# Design review of a nanobody against a bacterial AMMECR1 domain-containing protein

The target was an AMMECR1 domain-containing protein from bacteria.

Target sequence: MSSTENNTLNPRQREILLEIARNSIQNGLREGYPLTVNPEDFDPELRKQRASFVTLNRHGQLRGCIGHLQAIQPLVRDVAENAYSAAFNDNRFPPLSEPEFRDLDIHISVLSPAEPMEFDSEGDLLQQLRPGIDGLILEDGYYRGTFLPSVWEQLPTPELFLAHLKQKAGLPPNYWSDTLRVSRYTTESFGKE

Starting nanobody sequence: QLQLVESGGGLVQPGGSLRLSCEASGFTGSNFNTGWYRQAPGKQRELVAFIFTDGYLIYADSVKGRFTISRDNAKNTVYLQMNSLRPEDTAIYYCATFRLSDSSSPPISTYWGKGTPVTVSS

Here is the predicted structure of the unmutated complex.
């Protein structure tokens, strides 16, 4: 029970997900749609409903990044869909071309379930944040922003991290209200950046 | 091509003052948040002061009341006025700018200057 609750993927499971991501992009180049996966062909850990992000880089530069913040489908299917979408449906980039595929570096982040945080004040929230560990989802009404844990590398203090997250959500960086909600999650990340 | 050039560092006695400048070129608009960081020998780089595009300010506790960050948008320059300097302020000071994406993806574009050394000693 406790070992299965840590949600840690073993090296083989990580390699399978990287292969699925690559095959889904290749299928997109050939067929125009993501790889279809049958979750029953995979280990139980890969069939669990988990959220993921797939990040594509070329020559050290971002080329696409698409994912889900909520677990809506089996992990192996989520990775296949996100890899395809990162390559072909990220509005910041044109659809991936076949020459680009040769130089593509694939990185996968598998998210823990997001958990609502409880806090009495902004100061209390800031004290609870764990630099380098926490991914955050910030919401207030229609305003919503999220950061993956890797953002701590650039924004290493809780004050700086939270202020930028508010700005990403479309709020002033010093915004605070009684309706503001924050959830946190962690990631397990692997592959090439 | 974006470039950040720091200037104004040097040797100063304790209690003295310095004004650092970070001049940006290759930028268009004022969509960038800008900060000063420092790294002392053998230590990790740390935030000193930060200014957001809307003028909101963040200071490290160790410099509050002594350092002031400001921006001149006409010159594309961010300043760090350092007063009441102490030996523990000795470090290489770096300017960095950050550009947020509107997408749901996580990346932040970060650009760093080369740094300007500051030494505070008798």
């Amino acid at each position: 029970m406790s070992s299965t609750e840590n949600n840690t993927l073993n090296p083989r499971q990580r390699e399978i997900l990287l292969e699925i991501a690559r095959n889904s992009i290749q299928n997109g180049l050939r067929e125009g749609y993501p790889l279809t996966v049958n979750p029953e062909d995979f280990d139980p850990e890969l069939r669990k409903q988990r959220a993921s992000f797939v990040t594509l880089n070329r020559h050290g530069q971002l080329r696409g990044c698409i994912g889900h913040l909520q677990a809506i489908q089996p992990l192996v299917r989520d990775v296949a869909e996100n890899a395809y979408s990162a390559a072909f449906n990220d509005n910041r980039f044109p659809p991936l071309s076949e020459p680009e595929f040769r130089d593509l570096d694939i990185h996968i982040s598998v998210l823990s379930p997001a958990e609502p945080m409880e806090f009495d004040s902004e100061g209390d929230l800031l004290q609870q944040l764990r630099p380098g560990i926490d991914g955050l989802i910030l919401e207030d009404g229609y305003y919503r922003g999220t950061f993956l844990p890797s953002v701590w590398e650039q924004l290493p203090t809780p004050e700086l991290f939270l202020a930028h997250l508010k700005q990403k959500a479309g709020l002033p960086p010093n915004y605070w209200s009684d309706t503001l909600r924050v959830s946190r999650y962690t990631t397990e990340s692997f592959g090439k950046e | 091509q974006l470039q950040l050039v720091e200037s104004g560092g040097g040797l100063v006695q304790p209690g003295g003052s310095l004004r650092l400048s970070c001049e940006a070129s290759g930028f268009t608009g004022s969509n960038f948040n800008t900060g000063w960081y420092r790294q002392a020998p053998g230590k990790q780089r740390e935030l000193v002061a930060f200014i957001f595009t809307d003028g909101y300010l963040i200071y490290a506790d160790s410099v509050k009341g002594r350092f002031t960050i400001s921006r001149d948008n006409a010159k594309n320059t961010v300043y760090l006025q350092m007063n009441s300097l102490r030996p523990e302020d000795t470090a290489i000071y770096y300017c960095a700018t950050f550009r947020l994406s509107d997408s749901s993806s996580p990346p932040i574009s970060t650009y760093w200057g080369k740094g300007t050394p500051v030494t505070v000693s008798s």

All structures, and all verdicts on whether a mutation helped, hurt or preserved binding, were computed rather than measured.

## CDR2 at the target's Glu159 and Leu160

The first candidate mutated the binder's isoleucine 58 to proline (numbering is sequential along each chain), and was predicted to perform far worse than the starting design. Ile58, in CDR2, had rested against the target's helical residues Glu159 and Leu160. With proline, no reliable bound arrangement emerged. Proline lacks an amide hydrogen and restricts the backbone, so it may have distorted CDR2 as well as removing that packing. The starting sequence remained the working design.

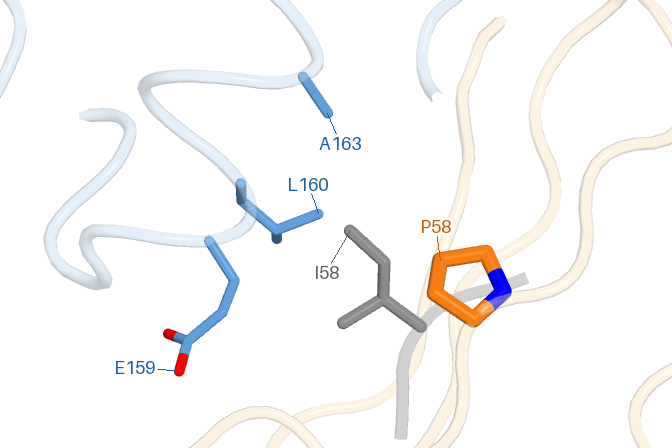
Binder isoleucine 58 to proline, with the old side chain in gray, the new one in orange, and target Glu159, Leu160 and Ala163 in blue. These views use one predicted model apiece and draw its polar contacts as dashes; the text counts only contacts that most of the models share.

## CDR3 near the target's Gln61, Leu62 and Lys168

The predicted effect of mutating serine 109 to glutamine was stronger binding. This CDR3 serine had made no lasting contact, whereas glutamine grazed the target's Leu62 and Phe93. Its longer reach may have helped, although such light contact explained little. Gln109 entered the working design.

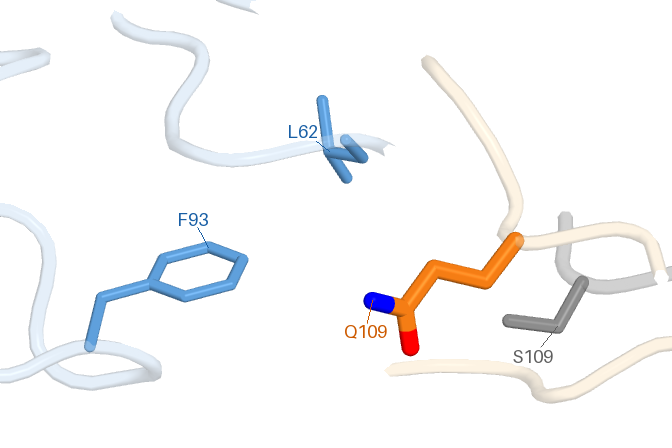
Binder serine 109 to glutamine, with target Leu62 and Phe93.

Mutating serine 103 to phenylalanine and tyrosine 111 to phenylalanine probably made no difference to modelled binding. Binder residue 103 only brushed the target's Lys168 with either side chain, and residue 111 lost a faint contact with target Gln61. The added ring at 103 apparently found no surface to cover. Neither mutation was kept.

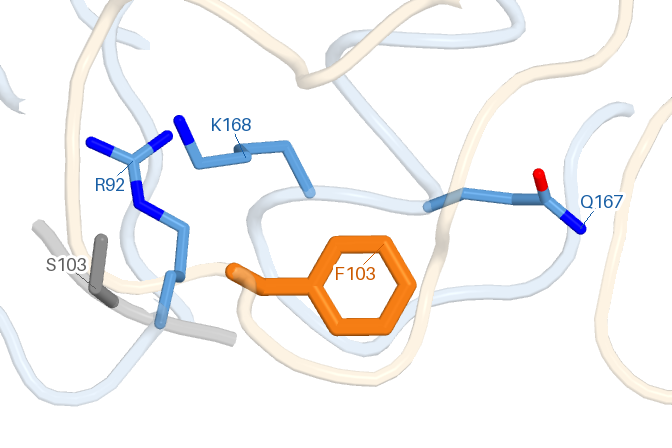
Binder serine 103 to phenylalanine, with target Arg92, Gln167 and Lys168.

## CDR2 along the target's helix and Pro173 loop

For tyrosine 56 to phenylalanine with serine 103 to asparagine, predicted binding stayed about level. The binder's ring at 56 lay against target Pro173 and Asn174 with or without its hydroxyl, suggesting that the ring did the useful work. Asparagine at 103 stayed at the fringe of target Lys168. The working design was unchanged.

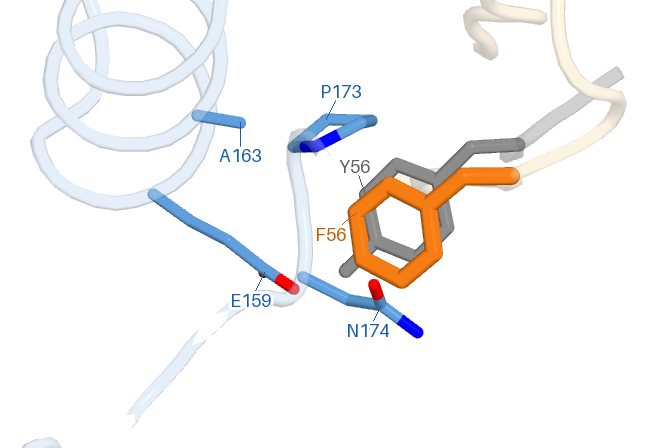
Binder tyrosine 56 to phenylalanine, with target Glu159, Ala163, Pro173 and Asn174.

The candidate combining aspartate 54 to valine with isoleucine 58 to lysine was predicted to perform far worse than the working design. The binder's Asp54 had leaned on target Pro173, and its Ile58 on target Glu159 and Leu160. The mutant could not be placed reliably on the target and was dropped. Both replacements of Ile58 thus ended alike, which suggested a need for hydrophobic packing there despite the nearby glutamate, although Val54 may have contributed.

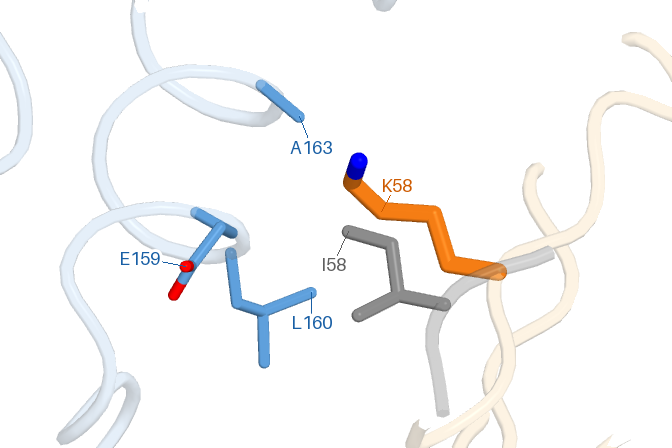
Binder isoleucine 58 to lysine, with target Glu159, Leu160 and Ala163.

## CDR3 around the target's Cys65 and Lys168

The computed effect of proline 107 to threonine was stronger binding. Proline had sat against target Leu62 and Cys65; threonine kept the Cys65 contact and added a backbone hydrogen bond to target Lys168. Next door, the binder's Pro106 gained packing against target Cys65 and a backbone-to-backbone hydrogen bond with target Leu148, while binder Ile108 traded target Leu155 for His164. Removing one of the consecutive prolines plausibly let the loop settle into a better shape. Thr107 was carried forward.

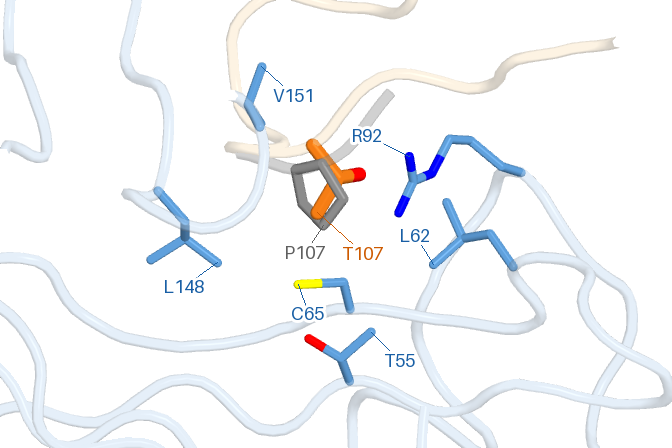
Binder proline 107 to threonine, with target Thr55, Leu62, Cys65, Arg92, Leu148 and Val151.

Aspartate 102 to glycine probably left predicted binding where it was. Both binder residues hydrogen-bonded to target Lys168 through the backbone, which may be why the acidic side chain was dispensable. The working design kept Asp102.

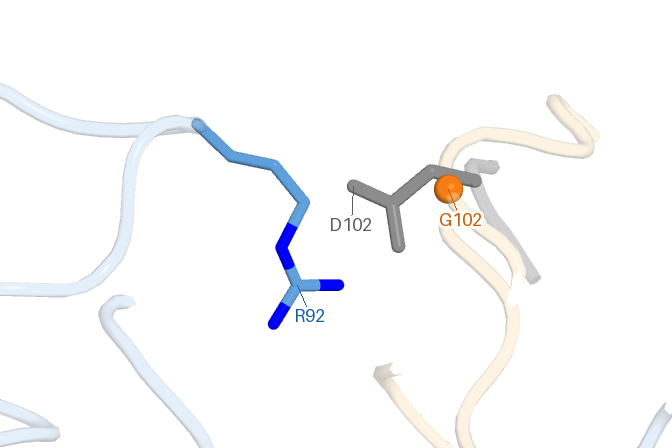
Binder aspartate 102 to glycine, with target Arg92.

With phenylalanine 98 to valine and threonine 107 to isoleucine, predicted binding moved upward. The binder's Phe98 had covered target Gln154 and Leu155, whereas valine met target His164. Isoleucine at 107, branched like threonine but wholly nonpolar, preserved threonine's contacts and added target Leu62.

Binder Ile108 returned from target His164 to Leu155, binder Gln109 settled against target Leu62, and binder Tyr56 lost a hydrogen bond to target Glu159. A better hydrophobic fit was a reasonable explanation, but neither mutation could be credited alone. Both joined the working design.

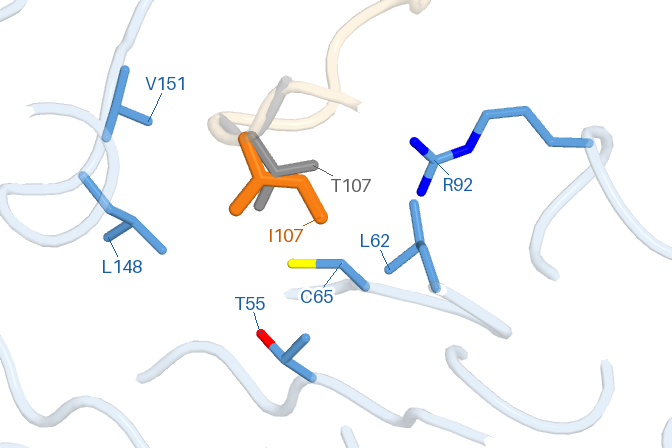
Binder threonine 107 to isoleucine, with target Thr55, Leu62, Cys65, Arg92, Leu148 and Val151.

## CDR2 and CDR3 around the target's His164 helix

The candidate carrying phenylalanine 52 to asparagine and serine 103 to isoleucine was computed to perform far worse than the working design. The binder's Phe52 had spanned target Leu160, Ala163, His164, Gln167 and Pro173, and of these asparagine reached only Pro173. Residue 103 still just skimmed target Lys168. New contacts elsewhere, including a restored hydrogen bond from binder Tyr56 to target Glu159, did not compensate. Since position 103 had tolerated other residues, uncovering the helix was the likelier cause. Both mutations were discarded.

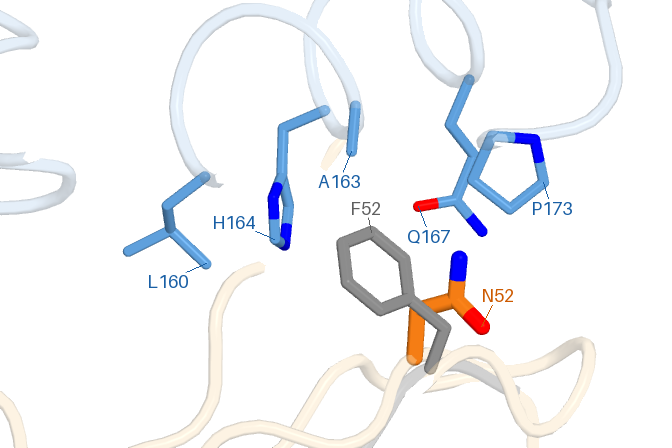
Binder phenylalanine 52 to asparagine, with target Leu160, Ala163, His164, Gln167 and Pro173.

The expected effect of arginine 99 to aspartate with serine 101 to leucine was stronger binding. Binder residue 99 had no persistent contact in either form, while Leu101 lightly touched target Leu62, Arg92 and Lys168, which serine had not done. The binder's Asn33 and Leu100 both gained packing against target His164, and Leu100 added a backbone hydrogen bond to target Lys168, although binder Gln109 lost its packing against target Leu62.

The pair may have acted indirectly, by reshaping CDR3 or by reducing its positive charge near basic target residues. Their separate shares were unknown, and both were carried forward.

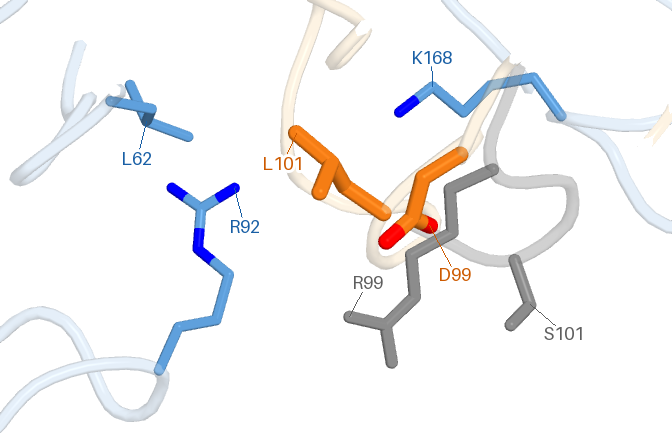
Binder serine 101 to leucine and arginine 99 to aspartate, with the old binder overlaid on the new pose beside target Leu62, Arg92 and Lys168.

## CDR3 near the target's Leu148, and CDR2 on the helix

Phenylalanine 52 to tryptophan with isoleucine 107 to tyrosine probably impaired binding, as modelled. Tryptophan covered much the same surface as phenylalanine and hydrogen-bonded to target Gln167. Tyrosine left target Leu62, lay against target Thr55, Cys65 and Leu148, and hydrogen-bonded to that threonine. Meanwhile, binder Asn33 lost its hold on target His164, and binder Asp54 came off target Pro173. One or both larger rings may have displaced useful contacts in making their own. Neither was kept.

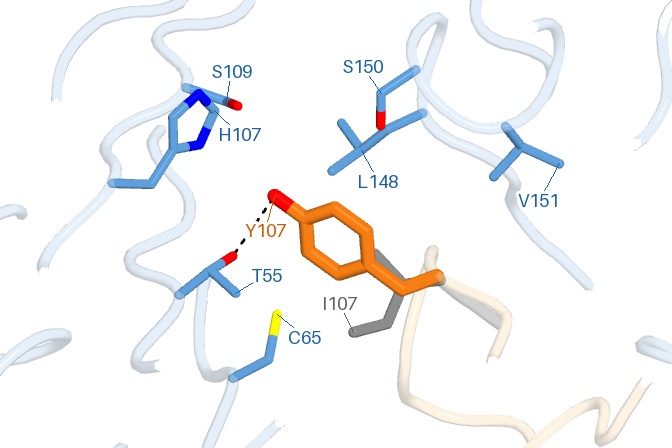
Binder isoleucine 107 to tyrosine, with target residues including Thr55, Cys65, Leu148, Ser150 and Val151.

For isoleucine 107 to glutamate alone, the predicted direction was downward. Glutamate retained the backbone hydrogen bond to target Lys168, but exchanged packing against target Leu62 and Cys65 for contact with target Leu148 and a hydrogen bond to target Ser150. That bond probably did not repay the cost of placing a charge in largely nonpolar surroundings. Ile107 stayed.

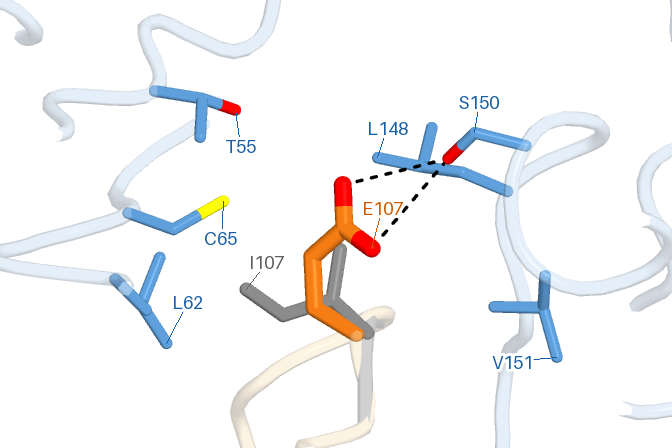
Binder isoleucine 107 to glutamate, with target Thr55, Leu62, Cys65, Leu148, Ser150 and Val151.

The candidate with serine 105 to tyrosine and proline 106 to threonine was predicted to perform worse than the working design. Tyrosine gave up serine's hydrogen bond to target Arg92, instead resting against target Cys65 and Arg92 and bonding to target Asp90. Threonine preserved proline's contacts with target Phe53, Thr146 and Leu148, but not Phe147. Binder Asn33 also lost its packing against target His164. The missing serine bond or the loss of proline's rigid fit could have been responsible, and the pair was set aside.

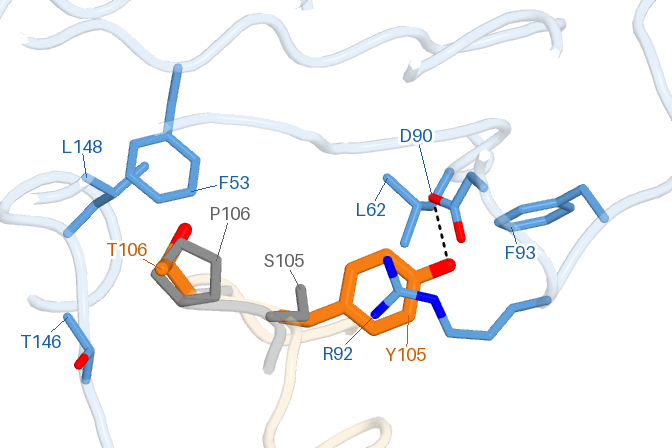
Binder proline 106 to threonine and serine 105 to tyrosine, with target residues including Phe53, Asp90, Arg92, Thr146 and Leu148.

## CDR1 and CDR2 at the target's His164 and Gln167

Phenylalanine 52 to leucine with tyrosine 56 to phenylalanine was expected to make binding neither stronger nor weaker. Leucine no longer reached target Leu160 but still covered target Ala163, His164, Gln167 and Pro173. The binder's ring at 56 kept its contacts, and its Thr53 gained a hydrogen bond to target Gln167. A sizeable hydrophobic residue at 52 therefore seemed sufficient even without a ring. The working design was unchanged.

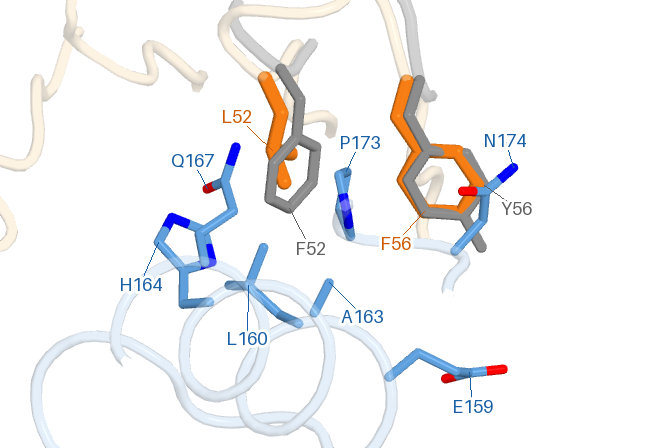
Binder phenylalanine 52 to leucine and tyrosine 56 to phenylalanine, with target residues including Leu160, Ala163, His164, Gln167, Pro173 and Asn174.

Phenylalanine 52 to glutamine with isoleucine 108 to valine probably weakened binding, according to the prediction. Glutamine hydrogen-bonded to target Gln167 but lost target Leu160 and Ala163. The shorter valine held target Phe147, Val151 and Gln154 without reaching Leu155, and binder Val98 came away from target His164. Both mutations thinned the hydrophobic packing, so either could have contributed. Neither was retained.

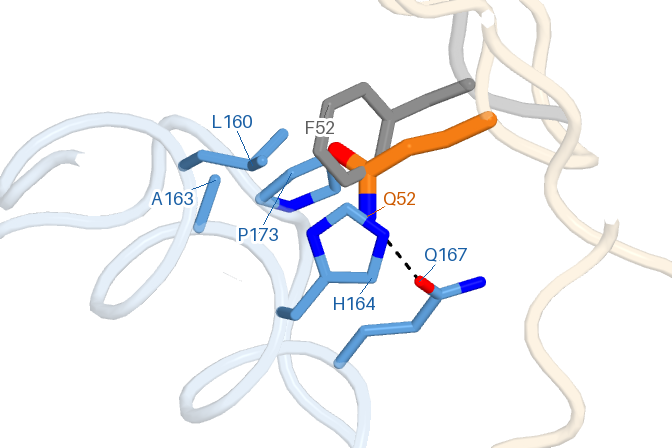
Binder phenylalanine 52 to glutamine, with target Leu160, Ala163, His164, Gln167 and Pro173.

With asparagine 33 to proline and aspartate 102 to glycine, computed binding showed no clear movement. The binder's Asn33, in CDR1, had hydrogen-bonded to target His164 and Gln167, which proline merely grazed. Glycine kept the backbone bond to target Lys168. New hydrogen bonds between binder Thr110 and target Gln154 may have offset the losses, or the asparagine's bonds may have been worth little. The working design kept Asn33 and Asp102.

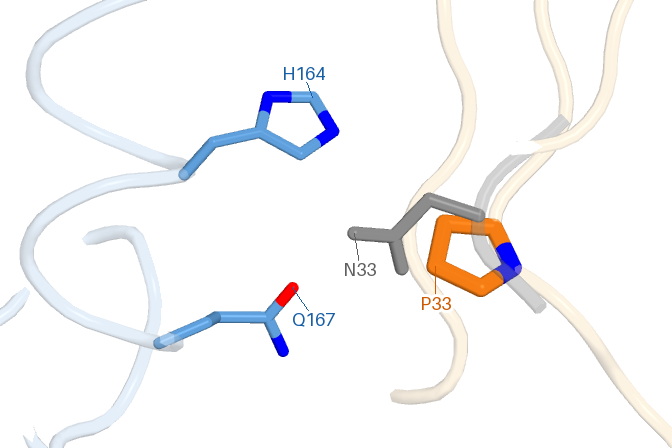
Binder asparagine 33 to proline, with target His164 and Gln167.

## CDR3 near the target's Gln154 and Gln61

The candidate pairing isoleucine 108 to leucine with threonine 110 to lysine was modelled as performing worse than the working design. Leucine met target Phe147, Val151, Gln154 and Leu155 just as isoleucine had, and lysine added hydrogen bonds to threonine's packing against target Gln154. These local contacts did not explain the decline. Farther off, the binder's framework Tyr37 lost its hydrogen bond to the backbone of target Gln154 and its contact with target Pro156, suggesting a shift in how the binder sat. Both mutations were dropped.

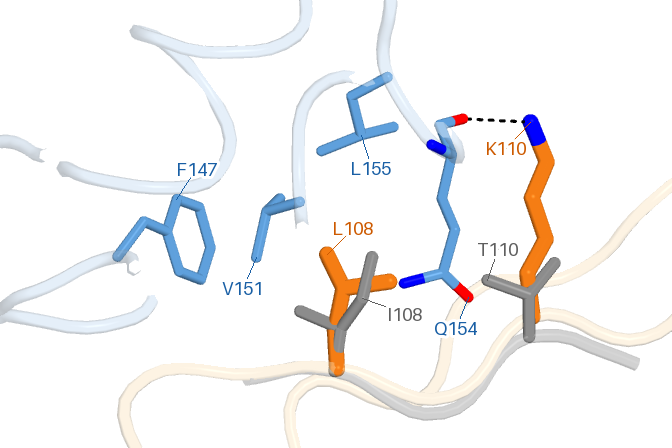
Binder isoleucine 108 to leucine and threonine 110 to lysine, with target Phe147, Val151, Gln154 and Leu155.

Tyrosine 111 to leucine was predicted to leave binding about as strong as before. The tyrosine had only brushed target Gln61, and leucine made no lasting contact, consistent with a peripheral position. Binder Gln109 lost a hydrogen bond to the backbone of target Leu62 at no evident cost. Tyr111 stayed.

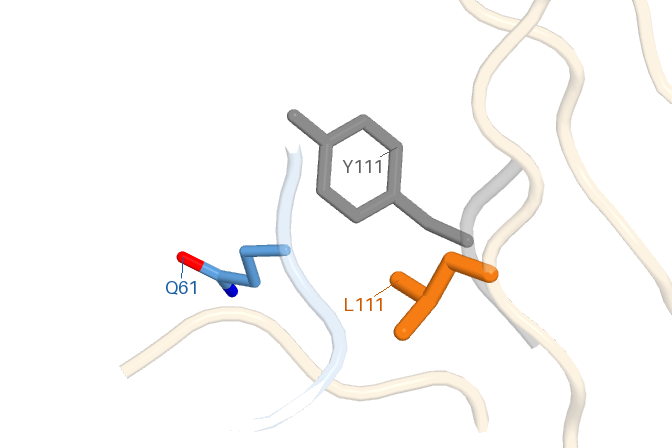
Binder tyrosine 111 to leucine, with target Gln61.

## The interface as a whole

The best design overall carried phenylalanine 98 to valine, arginine 99 to aspartate, serine 101 to leucine, proline 107 to isoleucine (by way of threonine) and serine 109 to glutamine. It was predicted to bind far better than the starting design, and its interface was modelled with confidence.

Final nanobody sequence: QLQLVESGGGLVQPGGSLRLSCEASGFTGSNFNTGWYRQAPGKQRELVAFIFTDGYLIYADSVKGRFTISRDNAKNTVYLQMNSLRPEDTAIYYCATVDLLDSSSPIIQTYWGKGTPVTVSS

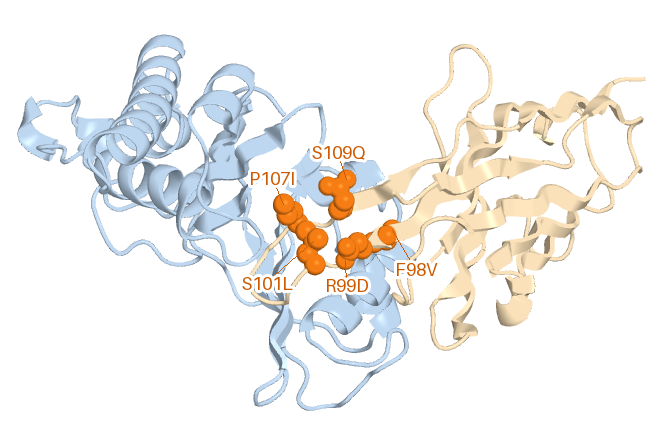
The whole final complex, with the target in pale blue, the binder in pale orange, and side chains that differ from the start as orange spheres.

The predictions favored a binder that covered the target's helix from Glu159 to Gln167 with hydrophobic CDR2 side chains: isoleucine at 58 and phenylalanine or leucine at 52. Either tyrosine or phenylalanine at 56 suited the target's Pro173 loop. The binder's Tyr37, Leu47 and Phe50 also sat in the interface but were never varied.

In CDR3, they favored keeping Ser105, Pro106, Ile108 and Thr110, with an uncharged, beta-branched residue at 107 against target Cys65. Backbone hydrogen bonds tied this loop to the target's Leu148 and Lys168, so its shape appeared to matter alongside its side chains. Glutamine was preferred to serine at 109, while Val98, Asp99 and Leu101 were supported only in combinations. Binder positions 33, 102, 103 and 111 tolerated substitution.

The predictions disfavored proline at 58 and glutamate at 107. Paired mutations also cautioned against lysine at 58, asparagine or glutamine at 52, and larger rings at 52, 105 and 107. Several weaker-ranked candidates gained hydrogen bonds, so the predictions generally favored preserving existing packing over adding polar contacts at its expense.